The target was the mycofactocin system transcriptional regulator from Mycobacteriales.

Target sequence: MARSGSNTPRRIGRRPSTTRDRISNIAIALFGDHGFEETSVDQIAEAAGIARRTFFRYFPSKNAVPWGDFDLHLANMREQLAELPADIPLAEGLAEALLEFNSFPADVAALHRQRMEIILKAPALQAYSMVMYNGWREVIAEYVAARLGLSPSDHLPRTVGWTVLGVALSAYELWLDDESLELATLLRAGSDTLSRGLAALPSDHPPNSVADQDLSTCG

Starting binder: DDDDDDDDDRRQLRRYLDEIGRYFDIMLDAARSGGGMTPEEFRTLRDLFIDANAKFLEVADRLADR

Backbone model:
Amino acid sequence: MARSGSNTPRRIGRRPSTTRDRISNIAIALFGDHGFEETSVDQIAEAAGIARRTFFRYFPSKNAVPWGDFDLHLANMREQLAELPADIPLAEGLAEALLEFNSFPADVAALHRQRMEIILKAPALQAYSMVMYNGWREVIAEYVAARLGLSPSDHLPRTVGWTVLGVALSAYELWLDDESLELATLLRAGSDTLSRGLAALPSDHPPNSVADQDLSTCG
Amino acid sequence: DDDDDDDDDRRQLRRYLDEIGRYFDIMLDAARSGGGMTPEEFRTLRDLFIDANAKFLEVADRLADR
Repeated sequence: MARSGSNTPRRIGRRPSTTRDRISNIAIALFGDHGFEETSVDQIAEAAGIARRTFFRYFPSKNAVPWGDFDLHLANMREQLAELPADIPLAEGLAEALLEFNSFPADVAALHRQRMEIILKAPALQAYSMVMYNGWREVIAEYVAARLGLSPSDHLPRTVGWTVLGVALSAYELWLDDESLELATLLRAGSDTLSRGLAALPSDHPPNSVADQDLSTCG
Repeated sequence: DDDDDDDDDRRQLRRYLDEIGRYFDIMLDAARSGGGMTPEEFRTLRDLFIDANAKFLEVADRLADR
């Protein structure tokens, strides 16, 4: 939920948002005030000005709410990656995806911190979040596979997806623990180190492995 | 810095990468099956996943500095 899908240079002051994202933002404030477990669907629906039945048209459960319109955000990420120049280093494409997906306007920065605190810390969300992380990881694996002429299910694209996710989660944990840190700085540092590590991996495989592809050149 | 140390570090990179994948797959399988793992167990595995990732990056930094 790091991204609302708006990054245009014009008319940024009033960002478009979906109904799912608006309900999610209202719910995040309630969760912050009252606790995730202590906030009911009825309370969210009342605050959003909708019926309980209407809430369930947007979200299958309370657990989905902190993620907002996550499928749309993943679709936007896929589109962004597809629009990147084919000749930039692979690692730069990965860093741009990571940074852009986790980029947010200043007027929602506090809400985003609250959102991620709930997602990472609420006990009820631990299992649910794995499905969302996997969806995000798959977008990364698809990009890597397309750039390298591989299948997203091949070891290398899957592996890159796992490690980029790990960089993101580690950055958020540090960021949430220390308000003096900048999320973008943490994400960039982790991404740079990841690029170097992947380039250093030994390989027994023929061409198209990380070591043979010189990921640092693409990265 | 010894060539044997570089070879050990490269083996460690592969081991941590395998651990990262295993922890992720365990968590995802448990989440999709809909039960059997407590929130505390998920959090423990997530911490192990994050720790393995951090160790991978630490070894990667050592090799890149050479």

Every structure here was predicted, and every binding outcome was computed rather than measured.

## Candidate 1: R46->V

Binder R46, on helix 2, hydrogen-bonded to the target's Q126 and L120 backbone and formed a salt bridge with its E173. With valine there, predicted affinity was far lower, and the starting binder remained the working design. The mutant could not be placed reliably on the target, probably because a short, nonpolar side chain could supply none of those bonds.

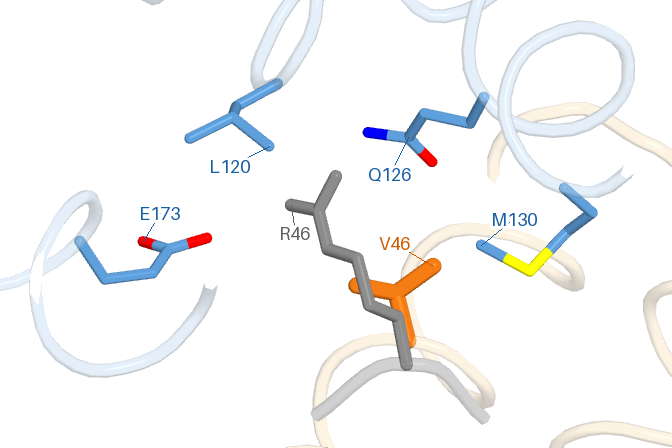
R46->V, with the old side chain in gray, the new one in orange and target L120, Q126, M130 and E173 in blue. Dashes in these pictures mark polar contacts in a single prediction; a bond that most other predictions lack is treated as absent in the text.

## Candidate 2: D47->R

Next along helix 2, binder D47 held its negative charge close to target E173, another acid. Arginine was predicted to improve binding and entered the working design. R47 found no consistent partner in this model, although binder R43 now leaned on target Q126. Relief of charge repulsion was the likeliest benefit.

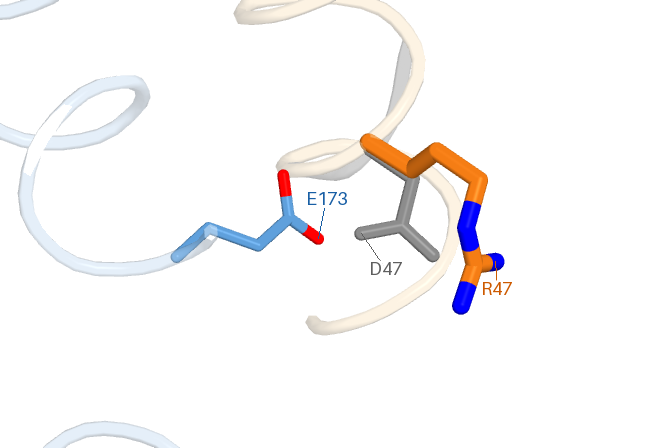
D47->R beside target E173.

## Candidate 3: R46->L

Binder R46 still hydrogen-bonded to the target's Q126 and L120 backbone. Leucine was predicted to destabilize the complex and was dropped. It only grazed target L169, and binder A31 and R43 lost their packing against target M130 and Q126, respectively. A second hydrophobic replacement had fallen short, suggesting that the site needed arginine's reach and polar tip.

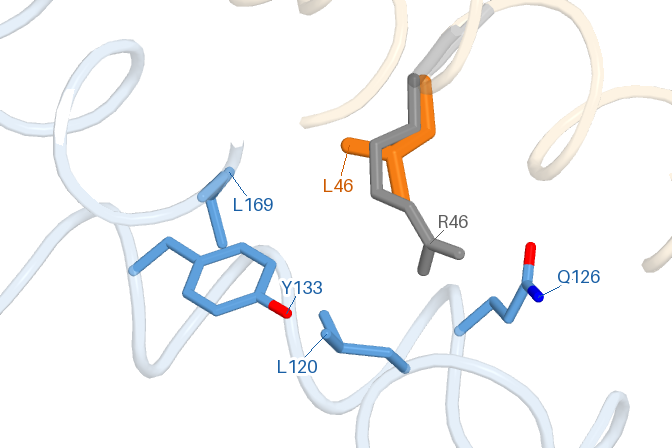
R46->L among target L120, Q126, Y133 and L169.

## Candidate 4: F24->L

On helix 1, binder F24 nestled among target M130, Y133, N134, R137, W162 and L165. Predicted affinity was much lower with leucine, so phenylalanine stayed. No dependable bound arrangement emerged. In this background, the ring probably provided packing that neither leucine nor the neighboring binder residues could make up.

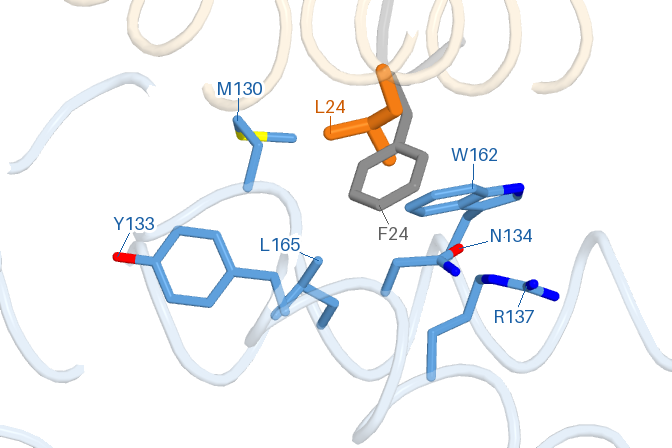
F24->L with target M130, Y133, N134, R137, W162 and L165.

## Candidate 5: G21->W, L28->T

Both binder positions lay on helix 1, where G21 brushed target W162 and L28 rested on target M130 and N134. The pair was predicted to impair binding severely and was discarded. The binder's placement became uncertain. Tryptophan may have crowded the interface, or threonine may have given up hydrophobic contact, but the effects could not be separated.

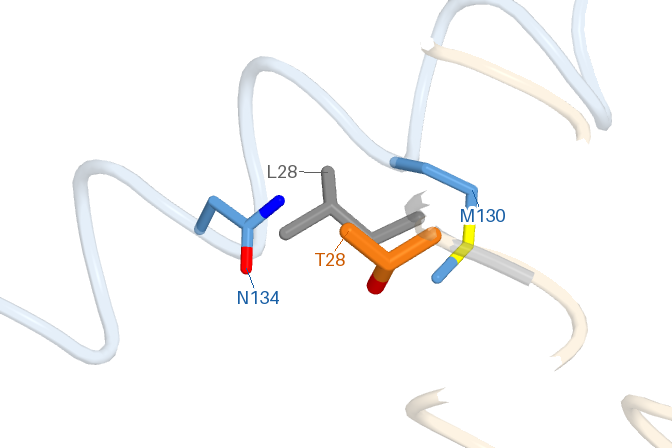
L28->T near target M130 and N134.

## Candidate 6: L13->H

Early in helix 1, binder L13 lay against target G197 and L201. Histidine left predicted affinity about the same and was not adopted. It kept only a faint contact with target L201, which suggested that close packing at this edge contributed little.

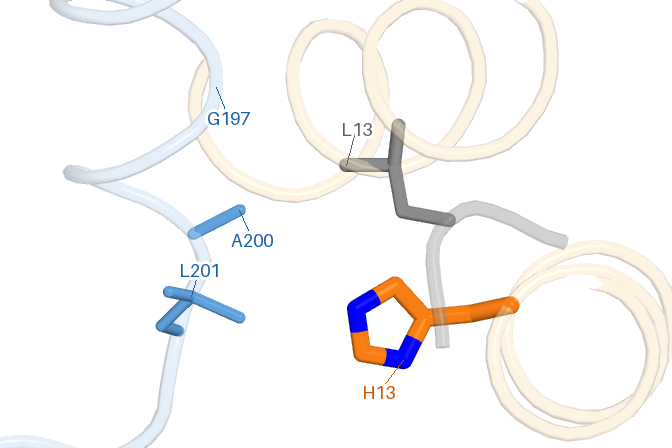
L13->H beside target G197, A200 and L201.

## Candidate 7: R14->Q, F24->G, F49->K

Binder R14 formed a salt bridge with target D204. Binder F24 and F49 converged from the two helices on target W162 and L165, with F49 also covering target G166 and L169. Together the mutations were predicted to destabilize the complex greatly, and none was kept. There was no trustworthy model of the new contacts. Removing two rings while putting a charge on a hydrophobic surface was a plausible cause, though no mutation could be blamed individually.

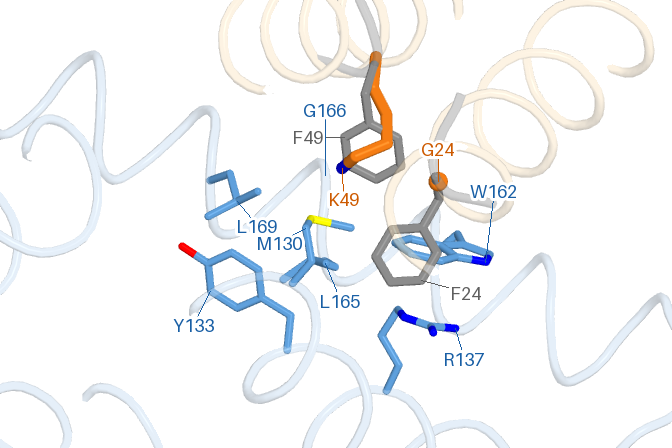
F24->G and F49->K with target M130, Y133, R137, W162, L165, G166 and L169.

## Candidate 8: A54->N

Binder A54, on helix 2, had no regular contact with the target. Predicted affinity was higher with asparagine, which joined the working design. N54 hydrogen-bonded to target S170, so the longer amide side chain probably helped by reaching a hydroxyl that alanine could not engage.

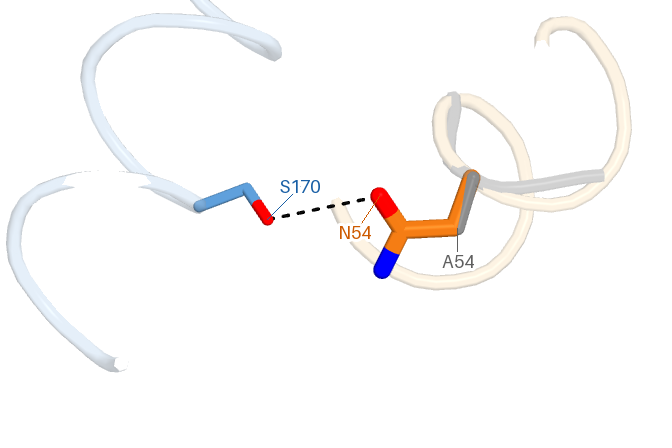
A54->N beside target S170.

## Candidate 9: R43->K, R46->Q, L57->Y

Along binder helix 2, R43 touched target Q126, R46 engaged target L120, Q126 and E173, and L57 sat against target T193 and L194. The combination gave far lower predicted affinity and was set aside. Y57 added contact with target V167 and a hydrogen bond to the target's T163 backbone, but K43 had no lasting partner and Q46 merely skimmed target Q126 and Y133. Given candidates 1 and 3, losing R46 probably explained at least part of the drop.

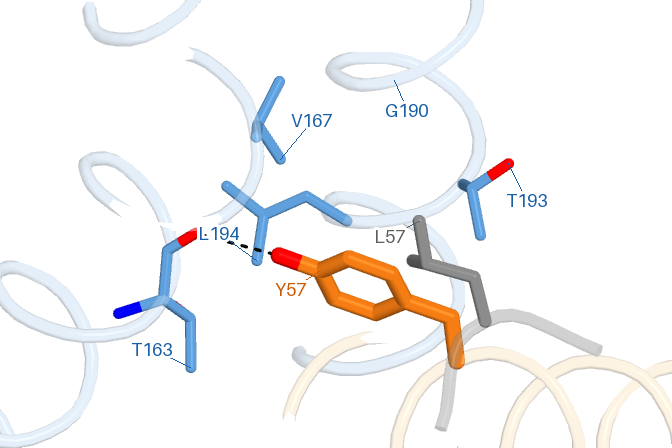
L57->Y among target T163, V167, G190, T193 and L194.

## Candidate 10: R43->A, L57->E, D61->G

Binder R43 met target Q126, L57 covered target T193 and L194, and D61, late in helix 2, formed a salt bridge with target R196. These mutations were predicted to impair binding heavily, and the working design stood. A43 and G61 made only glancing contacts, while E57 retained target T193 but lost L194. Placing a charge on a largely nonpolar patch may have been costly, although it was not tested alone.

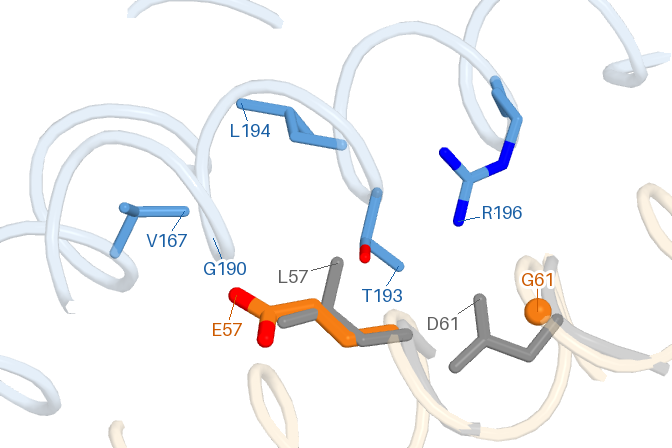
L57->E and D61->G with target V167, G190, T193, L194 and R196.

## Candidate 11: G21->V, F24->G

Binder G21 scarcely reached target W162, while F24, a helical turn away, contacted target M130, N134, R137, W162 and L165. The exchange was predicted to stabilize the complex greatly, and both mutations were carried forward.

V21 packed against target T159 and W162, whereas G24 made little contact. Binder D25 gained a hydrogen bond to target W162, binder L28 also reached that ring, and binder L17 met target L198, though binder A64 lost target R196. Moving bulk from position 24 to 21 apparently let helix 1 settle around the tryptophan. Neither mutation was tried alone, so the gain belonged to the pair.

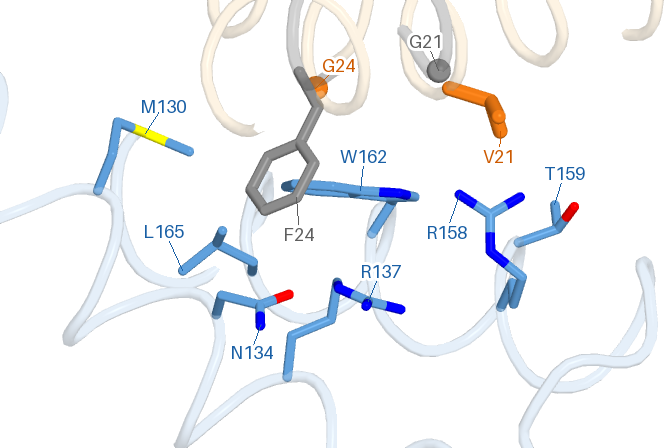
G21->V and F24->G with target M130, N134, R137, R158, T159, W162 and L165.

## Candidate 12: V21->G, N54->A

Binder V21 lay on target T159 and W162, and binder N54 bonded to target S170. Reverting both made predicted affinity much lower, so V21 and N54 stayed. G21 hardly met target W162, and the S170 bond disappeared, as did contacts from binder L17 to target L198 and binder N53 to the target's G166 backbone. Beyond the lost asparagine, glycine at both 21 and 24 probably left the tryptophan poorly covered.

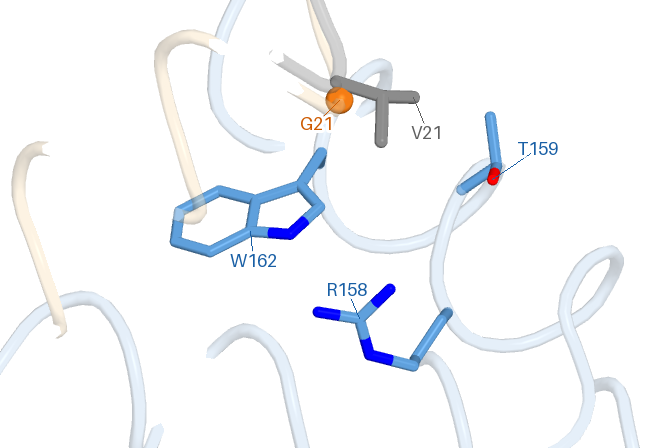
V21->G near target R158, T159 and W162.

## Candidate 13: R32->Q, R43->F, N53->T

Binder R32, on helix 1, lightly touched target N134 and E138. On helix 2, R43 leaned on target Q126 and N53 hydrogen-bonded to the target's G166 backbone. The trio was predicted to improve binding and became part of the working design.

Q32 remained marginal, while F43 spread across target K121, P123 and Q126. T53 gave up the hydrogen bond but packed against target G166 and V167. Binder L57 also reached V167, and binder R14 met target H205. Broader nonpolar contact was the likely reason, with each mutation's share unresolved.

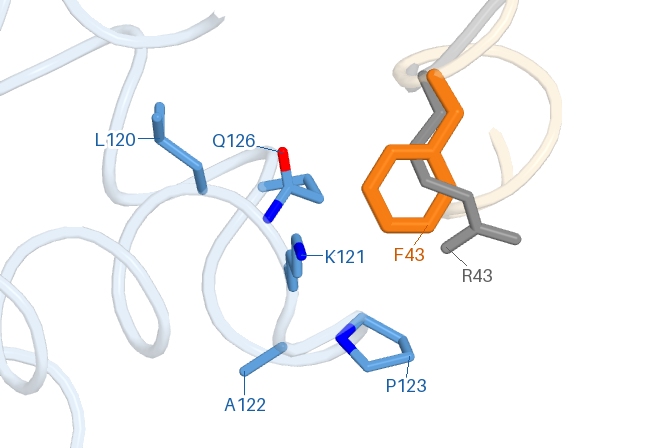
R43->F against target L120, K121, A122, P123 and Q126.

## Candidate 14: R47->H

By now binder R47 formed a salt bridge with target E173. Predicted affinity was essentially unchanged with histidine, and arginine was retained. H47 had no stable partner, while binder I50 picked up contact with E173. The bridge seemed dispensable, supporting the idea that candidate 2 had mainly removed repulsion.

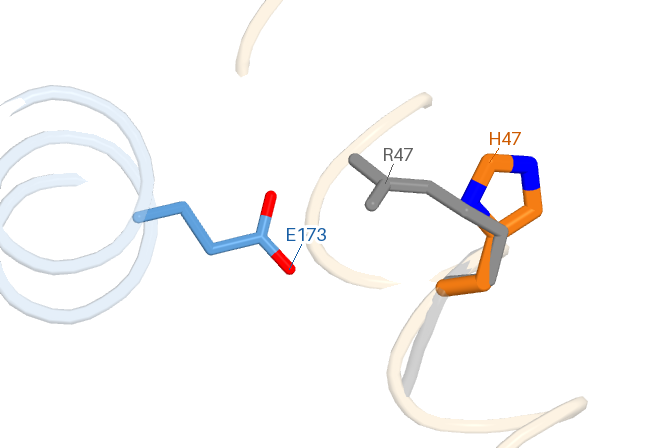
R47->H beside target E173.

## Candidate 15: D61->L

Binder D61 hydrogen-bonded to target T193 and paired with target R196. Leucine was predicted neither to stabilize nor to destabilize the complex appreciably, so D61 remained. L61 rested against T193. That packing may have offset the lost polar bonds, or those bonds may have been worth little.

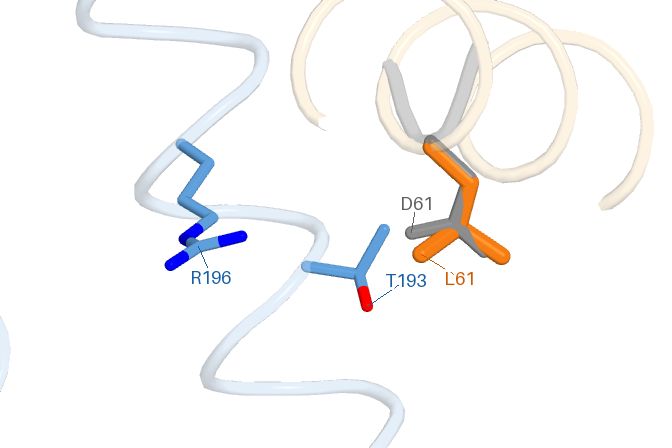
D61->L with target T193 and R196.

## Candidate 16: L17->A, Q32->M

On binder helix 1, L17 contacted target T159 and L198, and Q32 just reached target N134. The mutations made little difference to predicted affinity and were not kept. A17 and M32 only brushed target T159 and V131, respectively. Binder R10, L13 and R14 also lost contacts, though R10 gained one with target P202. The contacts did not explain why these losses were tolerated.

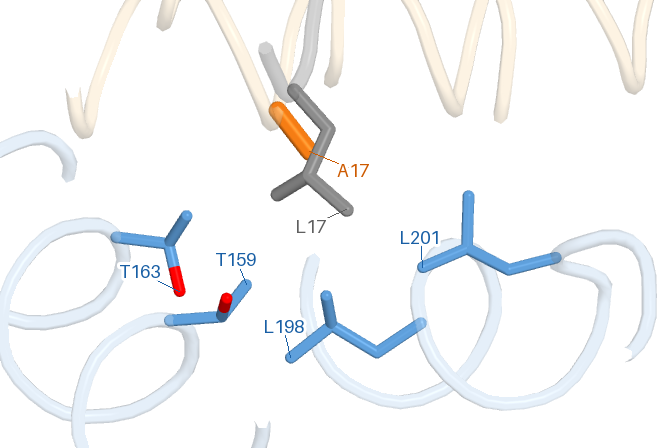
L17->A among target T159, T163, L198 and L201.

## Candidate 17: V21->L, G24->F, D61->Y

Binder V21 covered target T159 and W162, G24 grazed target M130 and W162, and D61 bonded to target T193 and R196. This set was predicted to impair binding sharply and was rejected. F24 contacted target Y133, W162 and L165, but L21 kept only W162, and Y61 barely met target T193. Binder L17 and I20 lost their packing against target L198 and W162, respectively. Bulk at both 21 and 24 may have displaced helix 1, though tyrosine could also have contributed.

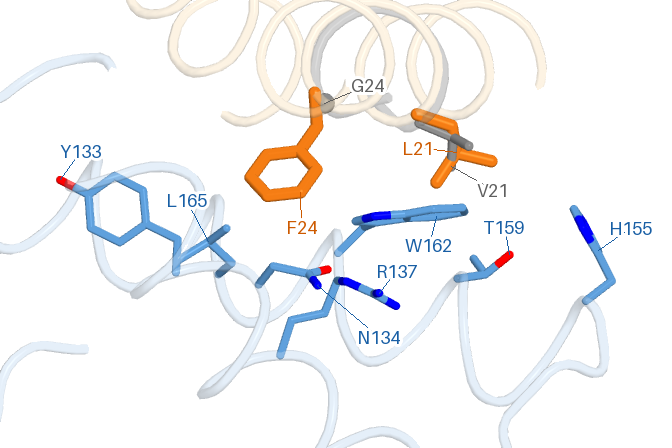
V21->L and G24->F with target Y133, N134, R137, H155, T159, W162 and L165.

## Final design

Candidate 13 was the best overall, with far higher predicted affinity than the starting binder. It carried G21->V, F24->G, R32->Q, R43->F, D47->R, N53->T and A54->N.

Final sequence: DDDDDDDDDRRQLRRYLDEIVRYGDIMLDAAQSGGGMTPEEFFTLRRLFIDATNKFLEVADRLADR

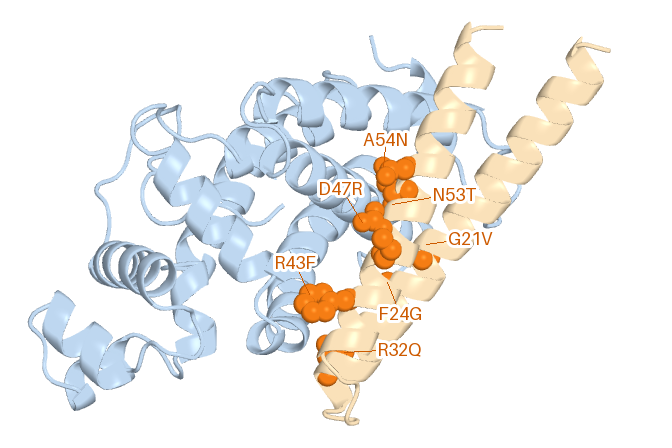
The final complex, with the target in pale blue, the binder in pale orange and side chains that differ from the start as orange spheres.

## What the predictions favored

On binder helix 1, the predictions favored a close fit around target W162, best achieved by valine at 21 with glycine at 24, supported by I20, D25 and L28. On helix 2, they favored arginine at 46 for target L120 and Q126, and a hydrogen-bonding amide at 54 for target S170. Nonpolar packing from binder F43, F49, T53 and L57 also appeared useful, although that evidence came only from combined mutations. Binder positions 13, 17, 32 and 61 tolerated some change.

The predictions argued against an acid at binder position 47, beside target E173, and against shorter replacements for R46. Less directly, they disfavored charges at 49 or 57, and having positions 21 and 24 both bulky or both glycine.